The target is a DNA-binding helix-turn-helix protein from Leptospira.

Target sequence: MDITALEKKLVHIIKEERIYLDEDIRLPDVSEELGISVHQLSFFLNNHLGMNFNNYINRFRVEEAKSMLINDPSRSVVSVGIAVGFNSNSSFYKAFLKETGMSPKQFRETQTKVIHFQSSPSPTTDVPSETKLSL

Starting nanobody, numbered sequentially along its chain: EVQLQESGGGLVQAGGSLRLSCAASGRIFSTYAMGWFRQAPGKEREFVAEIGWFGILTYYADSVKGRFTISRDNAKNTVYLQMNSLKPEDTAVYYCAAASFLSSEYDYWGQGTQVTVSS

Computed backbone of the complex, before any changes:
């Protein structure tokens, strides 16, 4: 197993194919797409990240949910949870709380108050080279 | 929200070595690509090194290849830059940066740590 090629392919299916948005995505589906066994994928995630597949997927779902909550303030919290791939509002709230320490509603309220006072980001607006896009 | 704090900067003689650390706060460290940039006085900020989510894929500016090594420890939410064979032209403020998987840009930046290489 070429672990460099594995990272490239996994980064691609997350960033470009956005597989975490599929509420039915499961470990065997991803392992099949990567061309490796379920055991190999599970070992890779645990060895390099210290987490299982469901927690890994939910991390991306929550990150996108945070973006949606801020960028579309009229969109209901329930709609955000569905859009990012959670099967139920309960699972969305649980994952969101685990990752952020607060509810989606609290997160939106906190970020709305901070927008007016946010420090300027650093000046670079681009990834330094095309080879970094292979993440 | 990712908050980044660099450490390990200082004064070092040419030919010497220094190891920078960048501690990241927040639970989402493992979904971010991490990078090091530097800015010398009177110059624009330039790319130094980048490391992918799993700590396997790395990329370096030509000026530092073979001398600098980026690494990360996802359990400690920390990224490192090992700098060997330092030259006076490596003198700069070094910044840690993070890029979300949702963005094509580095969105989060540390405050920087000074590295000064004396001849």
């Amino acid at each position: 197993m070429d672990i460099t090629a594995l990272e490239k392919k996994l980064v691609h299916i997350i960033k470009e194919e956005r597989i975490y948005l599929d509420e039915d995505i499961r470990l065997p589906d991803v392992s099949e797409e990567l061309g490796i066994s379920v055991h190999q994928l599970s070992f890779f995630l645990n060895n390099h990240l210290g987490m299982n597949f469901n927690n890994y997927i939910n991390r991306f779902r929550v990150e996108e949910a945070k973006s949606m909550l801020i960028n579309d303030p009229s969109r209901s919290v329930v709609s955000v949870g569905i859009a990012v791939g959670f099967n139920s509002n309960s699972s969305f709230y649980k994952a969101f709380l685990k990752e952020t320490g607060m509810s989606p509603k609290q997160f939106r309220e906190t970020q709305t108050k901070v927008i007016h006072f946010q420090s300027s980001p650093s000046p670079t607006t681009d990834v330094p080279s095309e080879t970094k896009l292979s993440l | 929200e990712v908050q980044l704090q660099e450490s390990g900067g200082g004064l070092v003689q040419a030919g010497g070595s220094l190891r920078l650390s960048c501690a990241a706060s927040g639970r989402i460290f493992s979904t971010y690509a991490m990078g090091w940039f530097r800015q010398a006085p009177g110059k624009e900020r330039e790319f130094v090194a980048e490391i992918g989510w799993f700590g396997i894929l790395t990329y370096y500016a030509d000026s530092v290849k073979g001398r600098f090594t980026i690494s990360r420890d996802n359990a400690k939410n920390t990224v490192y830059l090992q700098m060997n064979s330092l030259k006076p032209e490596d003198t700069a403020v070094y910044y840690c940066a993070a890029a979300s998987f949702l963005s094509s840009e580095y969105d989060y930046w540390g405050q920087g740590t000074q590295v000064t290489v004396s001849s």

Every structure and binding effect we discuss is computed, not measured.

## Step 1: Positions 56 and 102

We begin with p.Ile56Val/p.Leu102Ile. In the binder's CDR2 loop, Ile56 rests against target Ile3, Thr4, Phe44 and His48, while Leu102 in CDR3 meets target Glu64. Predicted binding is reduced, so the starting design remains the parent sequence.

Val56 keeps a backbone hydrogen bond to target Glu7 but no longer reaches Phe44 or His48, and Ile102 only grazes the target. A salt bridge between binder Arg27 and target Glu99 also disappears. Looser packing at either mutated site may be responsible.

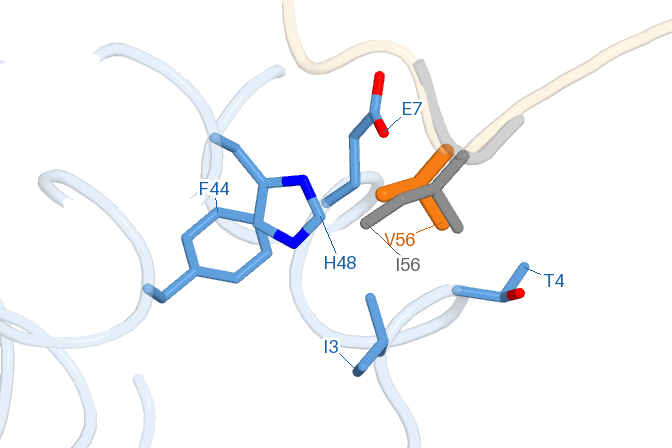
Here is p.Ile56Val, old side chain gray and new orange, with target Ile3, Phe44 and His48 in blue. Each close-up shows one of several predicted models, with close polar atoms joined by dashes; the text follows the consensus of the predictions, so the two can differ.

## Step 2: Positions 101 and 106

Next comes p.Phe101Trp/p.Tyr106Lys, both in CDR3. Phe101 lies against target Tyr20, Phe60 and Glu63, and Tyr106 brushes target Lys132. The predicted effect is negative.

Trp101 keeps the same neighbours, so its larger ring finds no new partner, and Lys106 makes no lasting contact. The binder's Arg27 salt bridge is again lost, but other contacts form, leaving the cause unclear.

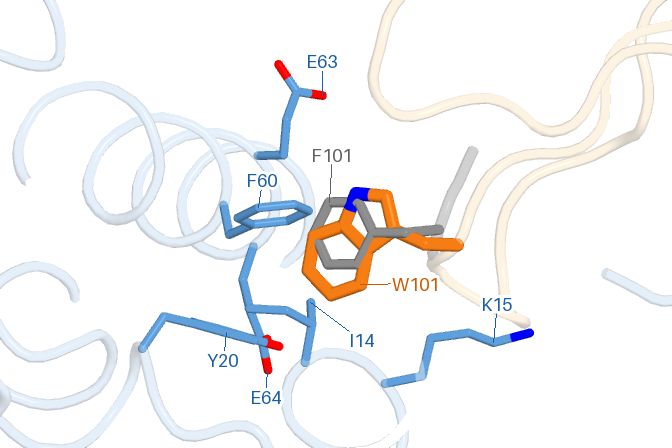
We see p.Phe101Trp beside target Tyr20, Phe60 and Glu63.

## Step 3: Positions 52 and 57

Now consider p.Gly52Asn/p.Leu57Phe in CDR2. Gly52 lightly touches target Glu7 and Leu135. Leu57 nestles among target Thr4, Glu7, Lys8 and Leu135, with its backbone hydrogen-bonded to Glu7. The pair is predicted to be strongly deleterious.

No reliable bound arrangement emerges. Both mutations add bulk, which may crowd the loop where it meets the target helix.

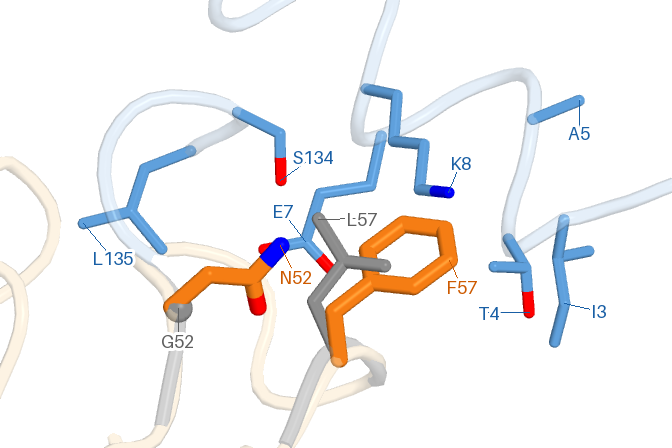
Overlaid on the parent's pose, p.Gly52Asn/p.Leu57Phe appears with target Thr4, Glu7, Lys8 and Leu135.

## Step 4: Positions 30 and 101

In p.Ser30Gly/p.Phe101Tyr, a CDR1 serine that hydrogen-bonds to target Arg59 loses its side chain, and the ring beside target Tyr20, Phe60 and Glu63 gains a hydroxyl. This is predicted to diminish binding.

The Gly30 backbone bonds to target Tyr56, and Tyr101 to the backbone of target Phe60. However, the binder shifts, giving up contacts with target Lys15, Glu64 and Leu135. The new hydrogen bonds apparently do not repay that lost packing.

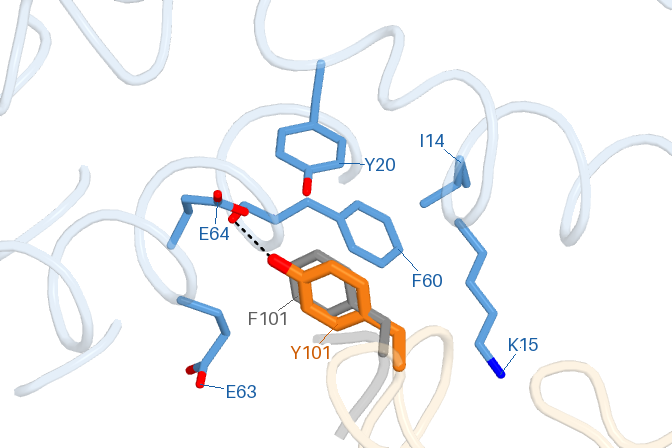
Target Tyr20, Phe60 and Glu63 are drawn around p.Phe101Tyr.

## Step 5: Positions 33 and 56

Take p.Ala33Ser/p.Ile56Leu. Ala33 in CDR1 just reaches target Leu135, and Ile56 sits against target Ile3, Thr4, Phe44 and His48. The predicted effect is negative.

Ser33 has no stable contact, and Leu56 loses target Thr4 while keeping the rest. Leucine is about as hydrophobic as isoleucine, so side-chain shape may matter here, although the polar serine could also contribute.

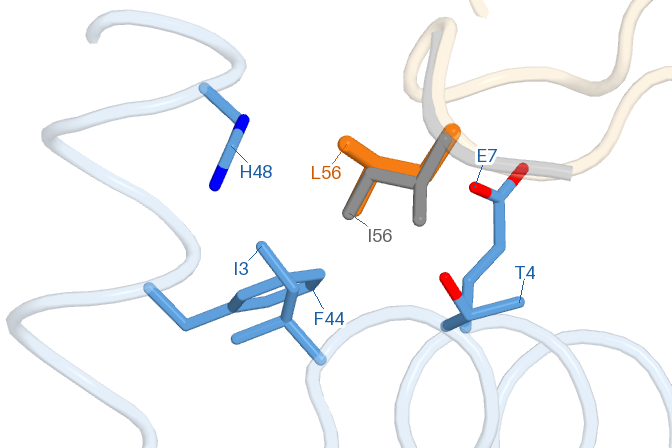
This view shows p.Ile56Leu with target Ile3, Thr4, Phe44 and His48.

## Step 6: Positions 54 and 57

We turn to p.Phe54Tyr/p.Leu57Asn. Phe54 in CDR2 occupies a largely hydrophobic pocket lined by target Leu10, Phe44, His48, Leu49 and Tyr56. Like Leu57, which lies along target Thr4 and Lys8, it bonds through its backbone to target Glu7. Predicted binding is sharply reduced.

The binder cannot be placed with confidence. Burying a polar group without a partner is costly, and either the new hydroxyl or the new amide might pay that price.

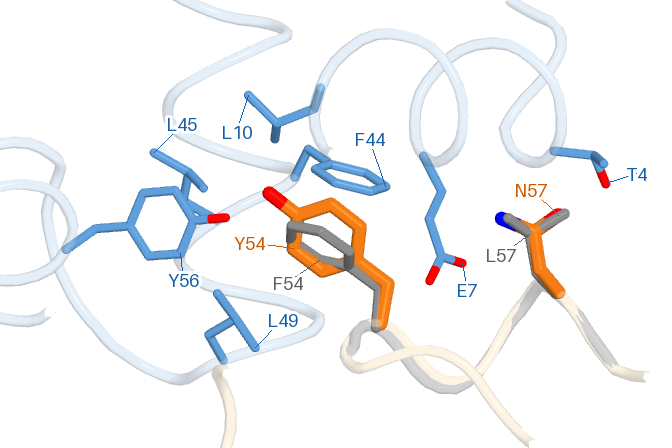
The parent's pose frames p.Phe54Tyr/p.Leu57Asn among target Glu7, Leu10, Phe44 and Tyr56.

## Step 7: Positions 57 and 101

With p.Leu57Pro/p.Phe101Tyr, the changes fall on the leucine bonded to target Glu7 and the ring against target Tyr20 and Phe60. The predicted effect is strongly negative.

There is no dependable complex to inspect. Proline lacks a backbone amide hydrogen, though, so it cannot donate a bond to target Glu7. That may be why this pair fares worse than the earlier one containing Tyr101.

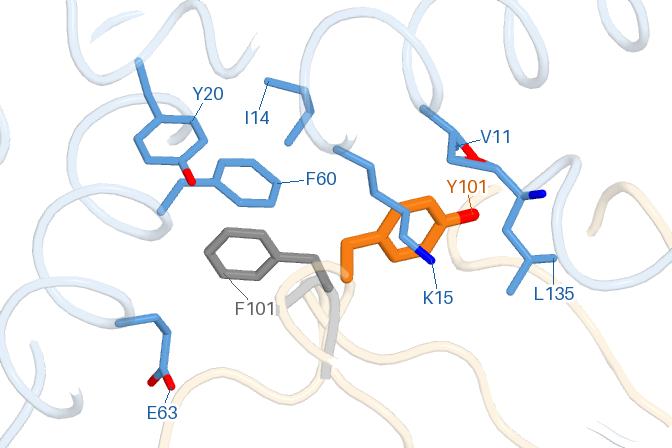
Superimposed on the parent's pose, p.Phe101Tyr sits near target Tyr20, Phe60 and Glu63.

## Step 8: Positions 56 and 57

What about p.Ile56Pro/p.Leu57Phe? Both original residues touch target Thr4 and offer backbone hydrogen bonds to target Glu7. Together, the mutations are predicted to diminish binding greatly.

The bound geometry is uncertain. Proline removes a backbone donor and restricts the loop, while phenylalanine needs more room, so either could disturb the hold on target Glu7.

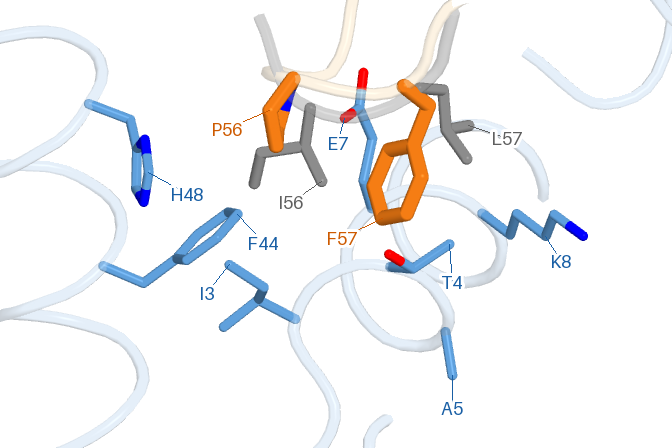
We see p.Ile56Pro/p.Leu57Phe placed on the parent's pose, with target Ile3, Thr4, Glu7 and Phe44.

## Step 9: Positions 30 and 57

In p.Ser30Arg/p.Leu57Val, we replace the serine bonded to target Arg59 and the leucine spanning target Thr4, Glu7, Lys8 and Leu135. Predicted binding is greatly reduced.

No convincing placement is found. Arg30 might be repelled by target Arg59, and the shorter valine might fill the leucine's space poorly.

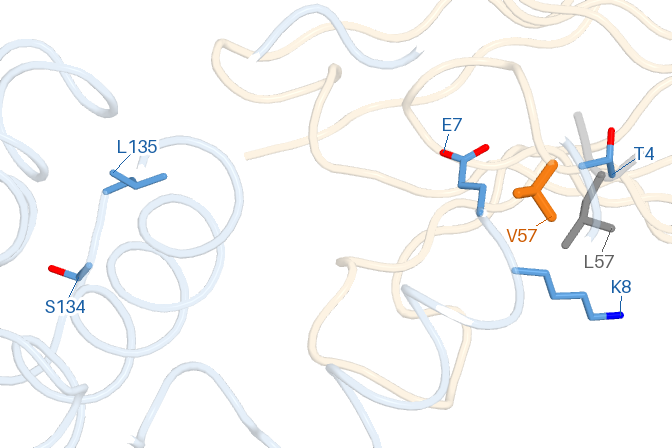
Here p.Leu57Val appears beside target Thr4, Glu7, Lys8 and Leu135.

## Step 10: Positions 32 and 57

Our next pair is p.Tyr32Phe/p.Leu57His. Tyr32 in CDR1 skims target Glu63, while Leu57 lies on the helix carrying target Glu7. The combination is predicted to be deleterious.

The binder adopts a different pose, with His57 against target Glu63 and Lys66 and its backbone bonded to Glu63. Phe32 has no persistent partner. This relocation suggests that the original CDR2 fit is no longer favored.

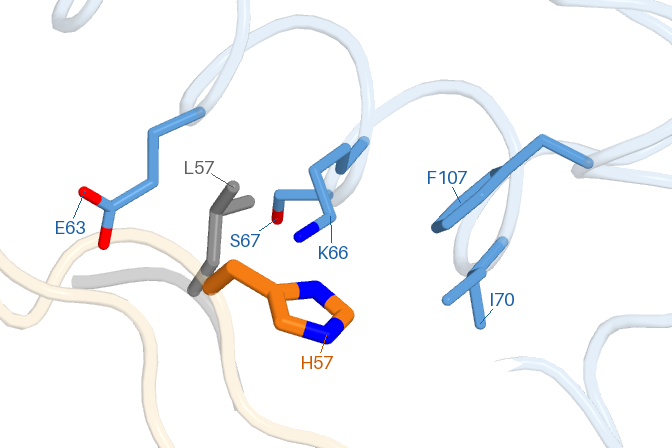
With the parent binder laid onto the new pose, p.Leu57His is shown near target Glu63 and Lys66.

## Step 11: Positions 32 and 55

The mutations p.Tyr32Met/p.Gly55Asp alter residues with only glancing contacts, Tyr32 to target Glu63 and Gly55, in CDR2, to target Glu7. Their predicted effect is strongly negative.

We have no trustworthy pose to explain it. Glycine may permit a turn that other residues strain, and aspartate would also bring negative charge near target Glu7.

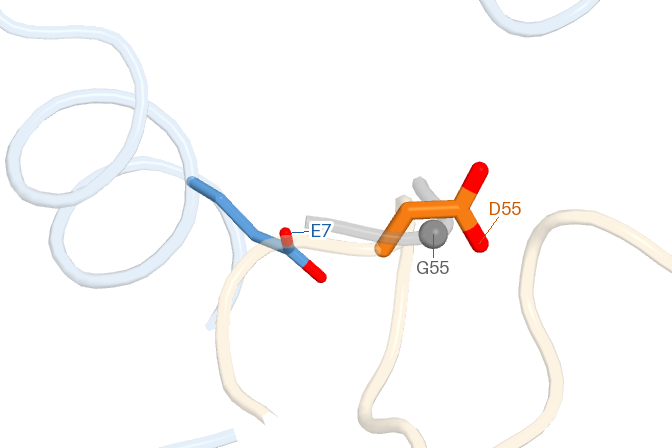
An overlay on the parent's pose shows p.Gly55Asp and target Glu7.

## Step 12: Positions 27 and 103

Now look at p.Arg27Tyr/p.Ser103Arg. Arg27 in CDR1 forms the salt bridge to target Glu99 and a backbone bond to target Arg59, whose positive charge lies close to its own. Ser103 in CDR3 grazes target Lys15. Predicted binding is essentially unchanged, and the parent sequence stays.

Tyr27 leans on target Glu99 and Thr100, the Arg103 backbone bonds to target Lys15, and binder Trp109 picks up target Val127. These gains, with less repulsion at position 27, may offset the lost bonds.

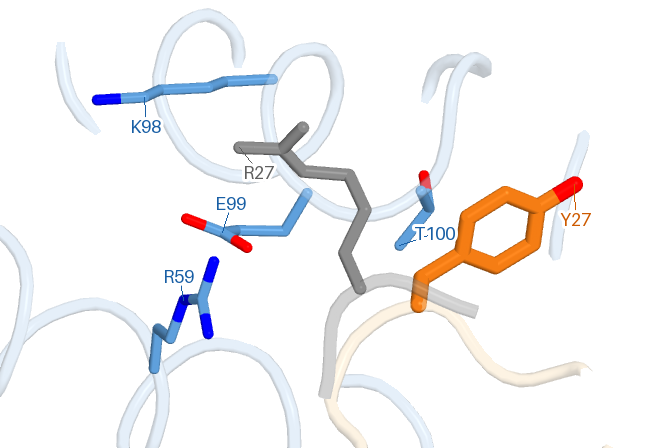
Target Arg59, Glu99 and Thr100 accompany p.Arg27Tyr.

## Step 13: Positions 52 and 55

With p.Gly52Ser/p.Gly55Tyr, both CDR2 glycines, each in faint contact with target Glu7, acquire side chains. This is predicted to be highly deleterious.

The binder's position is unresolved. Every pair so far that replaces either glycine has fared very badly, suggesting that the loop needs their small size or backbone freedom.

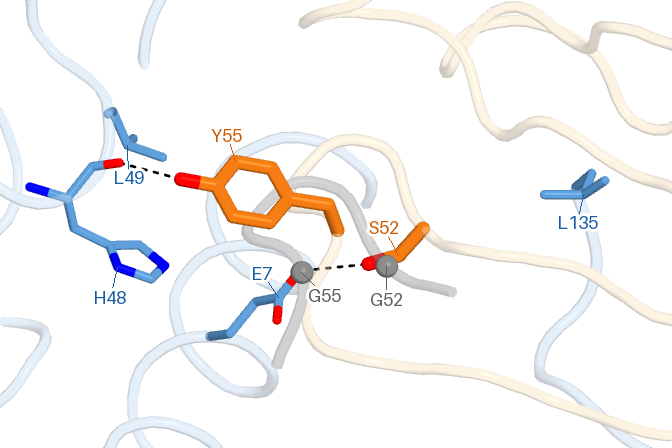
This close-up shows p.Gly52Ser/p.Gly55Tyr with target Glu7, His48, Leu49 and Leu135.

## Step 14: Positions 28 and 57

Next is p.Ile28Thr/p.Leu57Phe. Ile28 in CDR1 rests on target Glu63, and Leu57 on target Thr4, Glu7, Lys8 and Leu135. Predicted binding is severely reduced.

Again the contacts cannot be read reliably. Phe57 has now given this result alongside three different mutations, which points to a poorly fitting ring, although it is never tested alone.

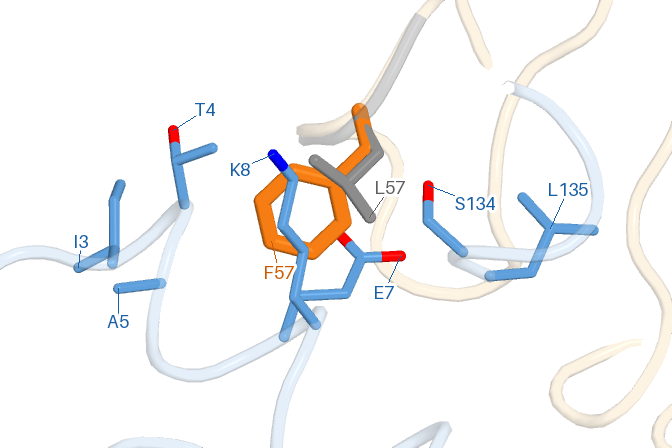
Set on the parent's pose, p.Leu57Phe lies by target Thr4, Glu7 and Lys8.

## Step 15: Positions 56 and 57

Consider p.Ile56Lys/p.Leu57Val. Ile56 covers target Ile3 and Phe44, and its neighbour Leu57 reaches target Lys8 and Leu135. The pair is predicted to diminish binding sharply.

No credible complex results. Lysine would put a charge against a hydrophobic patch, and valine may compound that by shortening the adjacent side chain.

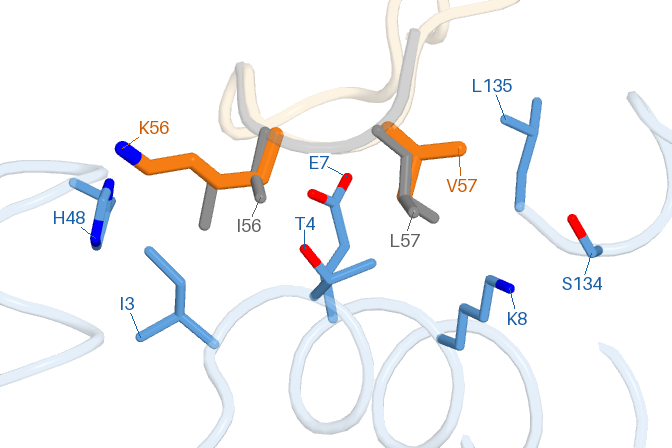
We see p.Ile56Lys/p.Leu57Val over the parent's pose, with target Ile3, Thr4, Glu7 and Lys8.

## Step 16: Positions 28 and 104

In p.Ile28Gln/p.Ser104Ala, the isoleucine against target Glu63 changes along with a CDR3 serine that has no regular target contact. The predicted effect is positive, and this variant becomes the parent sequence.

Gln28 still meets target Glu63, and Ala104 forms a backbone-to-backbone hydrogen bond with Leu133 in the target's C-terminal tail. Glutamine may suit a charged neighbour better, and alanine may help CDR3 line up with the tail. We cannot separate their contributions.

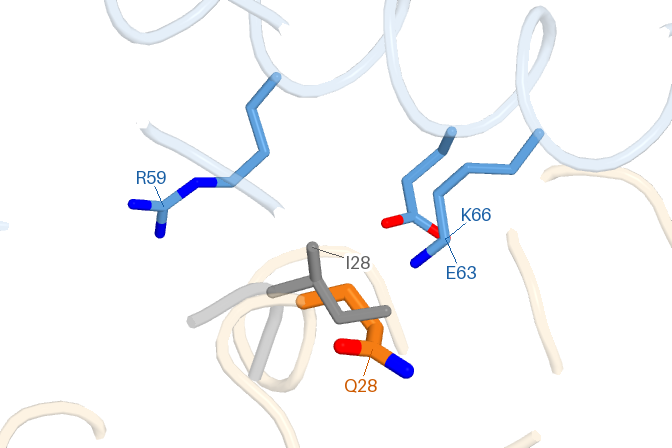
Here is p.Ile28Gln beside target Arg59, Glu63 and Lys66.

## Step 17: Positions 33 and 106

On this parent sequence comes p.Ala33Val/p.Tyr106Phe. Ala33 now touches target Leu133, while Tyr106 lies along target Thr131, Lys132 and Leu133, pairing backbones with Thr131. Predicted binding is improved, and both mutations are kept.

Val33 reaches target Leu135 as well as Leu133. Phe106 gives up target Lys132 but retains its other contacts, and the backbone of binder Ser30 gains a bond to target Tyr56. A more hydrophobic surface plausibly suits the tail's leucines, though neither mutation earns the credit alone.

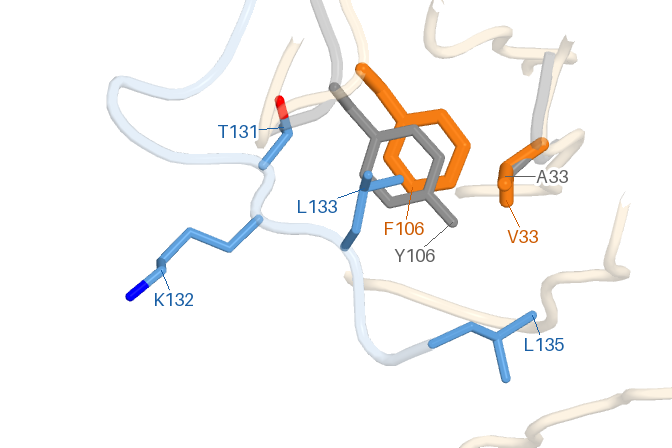
Target Thr131, Lys132, Leu133 and Leu135 are drawn with p.Ala33Val/p.Tyr106Phe.

## What the predictions favor

The best design overall carries p.Ile28Gln/p.Ala33Val/p.Ser104Ala/p.Tyr106Phe. Its predicted binding is improved over the start, with moderate confidence in the modelled interface.

Final sequence: EVQLQESGGGLVQAGGSLRLSCAASGRQFSTYVMGWFRQAPGKEREFVAEIGWFGILTYYADSVKGRFTISRDNAKNTVYLQMNSLKPEDTAVYYCAAASFLSAEFDYWGQGTQVTVSS

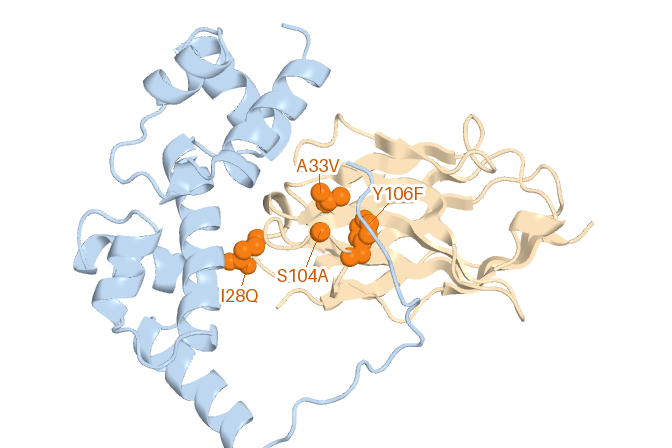
The whole final complex shows the target in pale blue, the binder in pale orange and the mutated side chains as orange spheres.

So what does this target want? The predictions favor an intact hydrophobic CDR2. Binder Trp53, Phe54, Ile56 and Leu57 all hydrogen-bond through their backbones to target Glu7, with aromatic rings at 53 and 54 and branched aliphatic chains at 56 and 57 fitting against the helices. Glycines at 52 and 55 appear to support that shape. In CDR3, they favor keeping Phe101 against target Tyr20 and Phe60, and Leu102 against target Glu64.

The predicted gains lie around that core: polar Gln28 near target Glu63, and nonpolar Val33, Ala104 and Phe106 along the target's tail. Binder position 27 seems to accept either arginine or tyrosine.

Because the mutations come in pairs, these single-position preferences remain inferences. Still, the predictions argue against proline, added charge, polarity or bulk at the tested CDR2 positions, and even against conservative swaps at 56 and 57. They favor preserving that loop while offering the target's tail hydrophobic packing and backbone hydrogen bonds.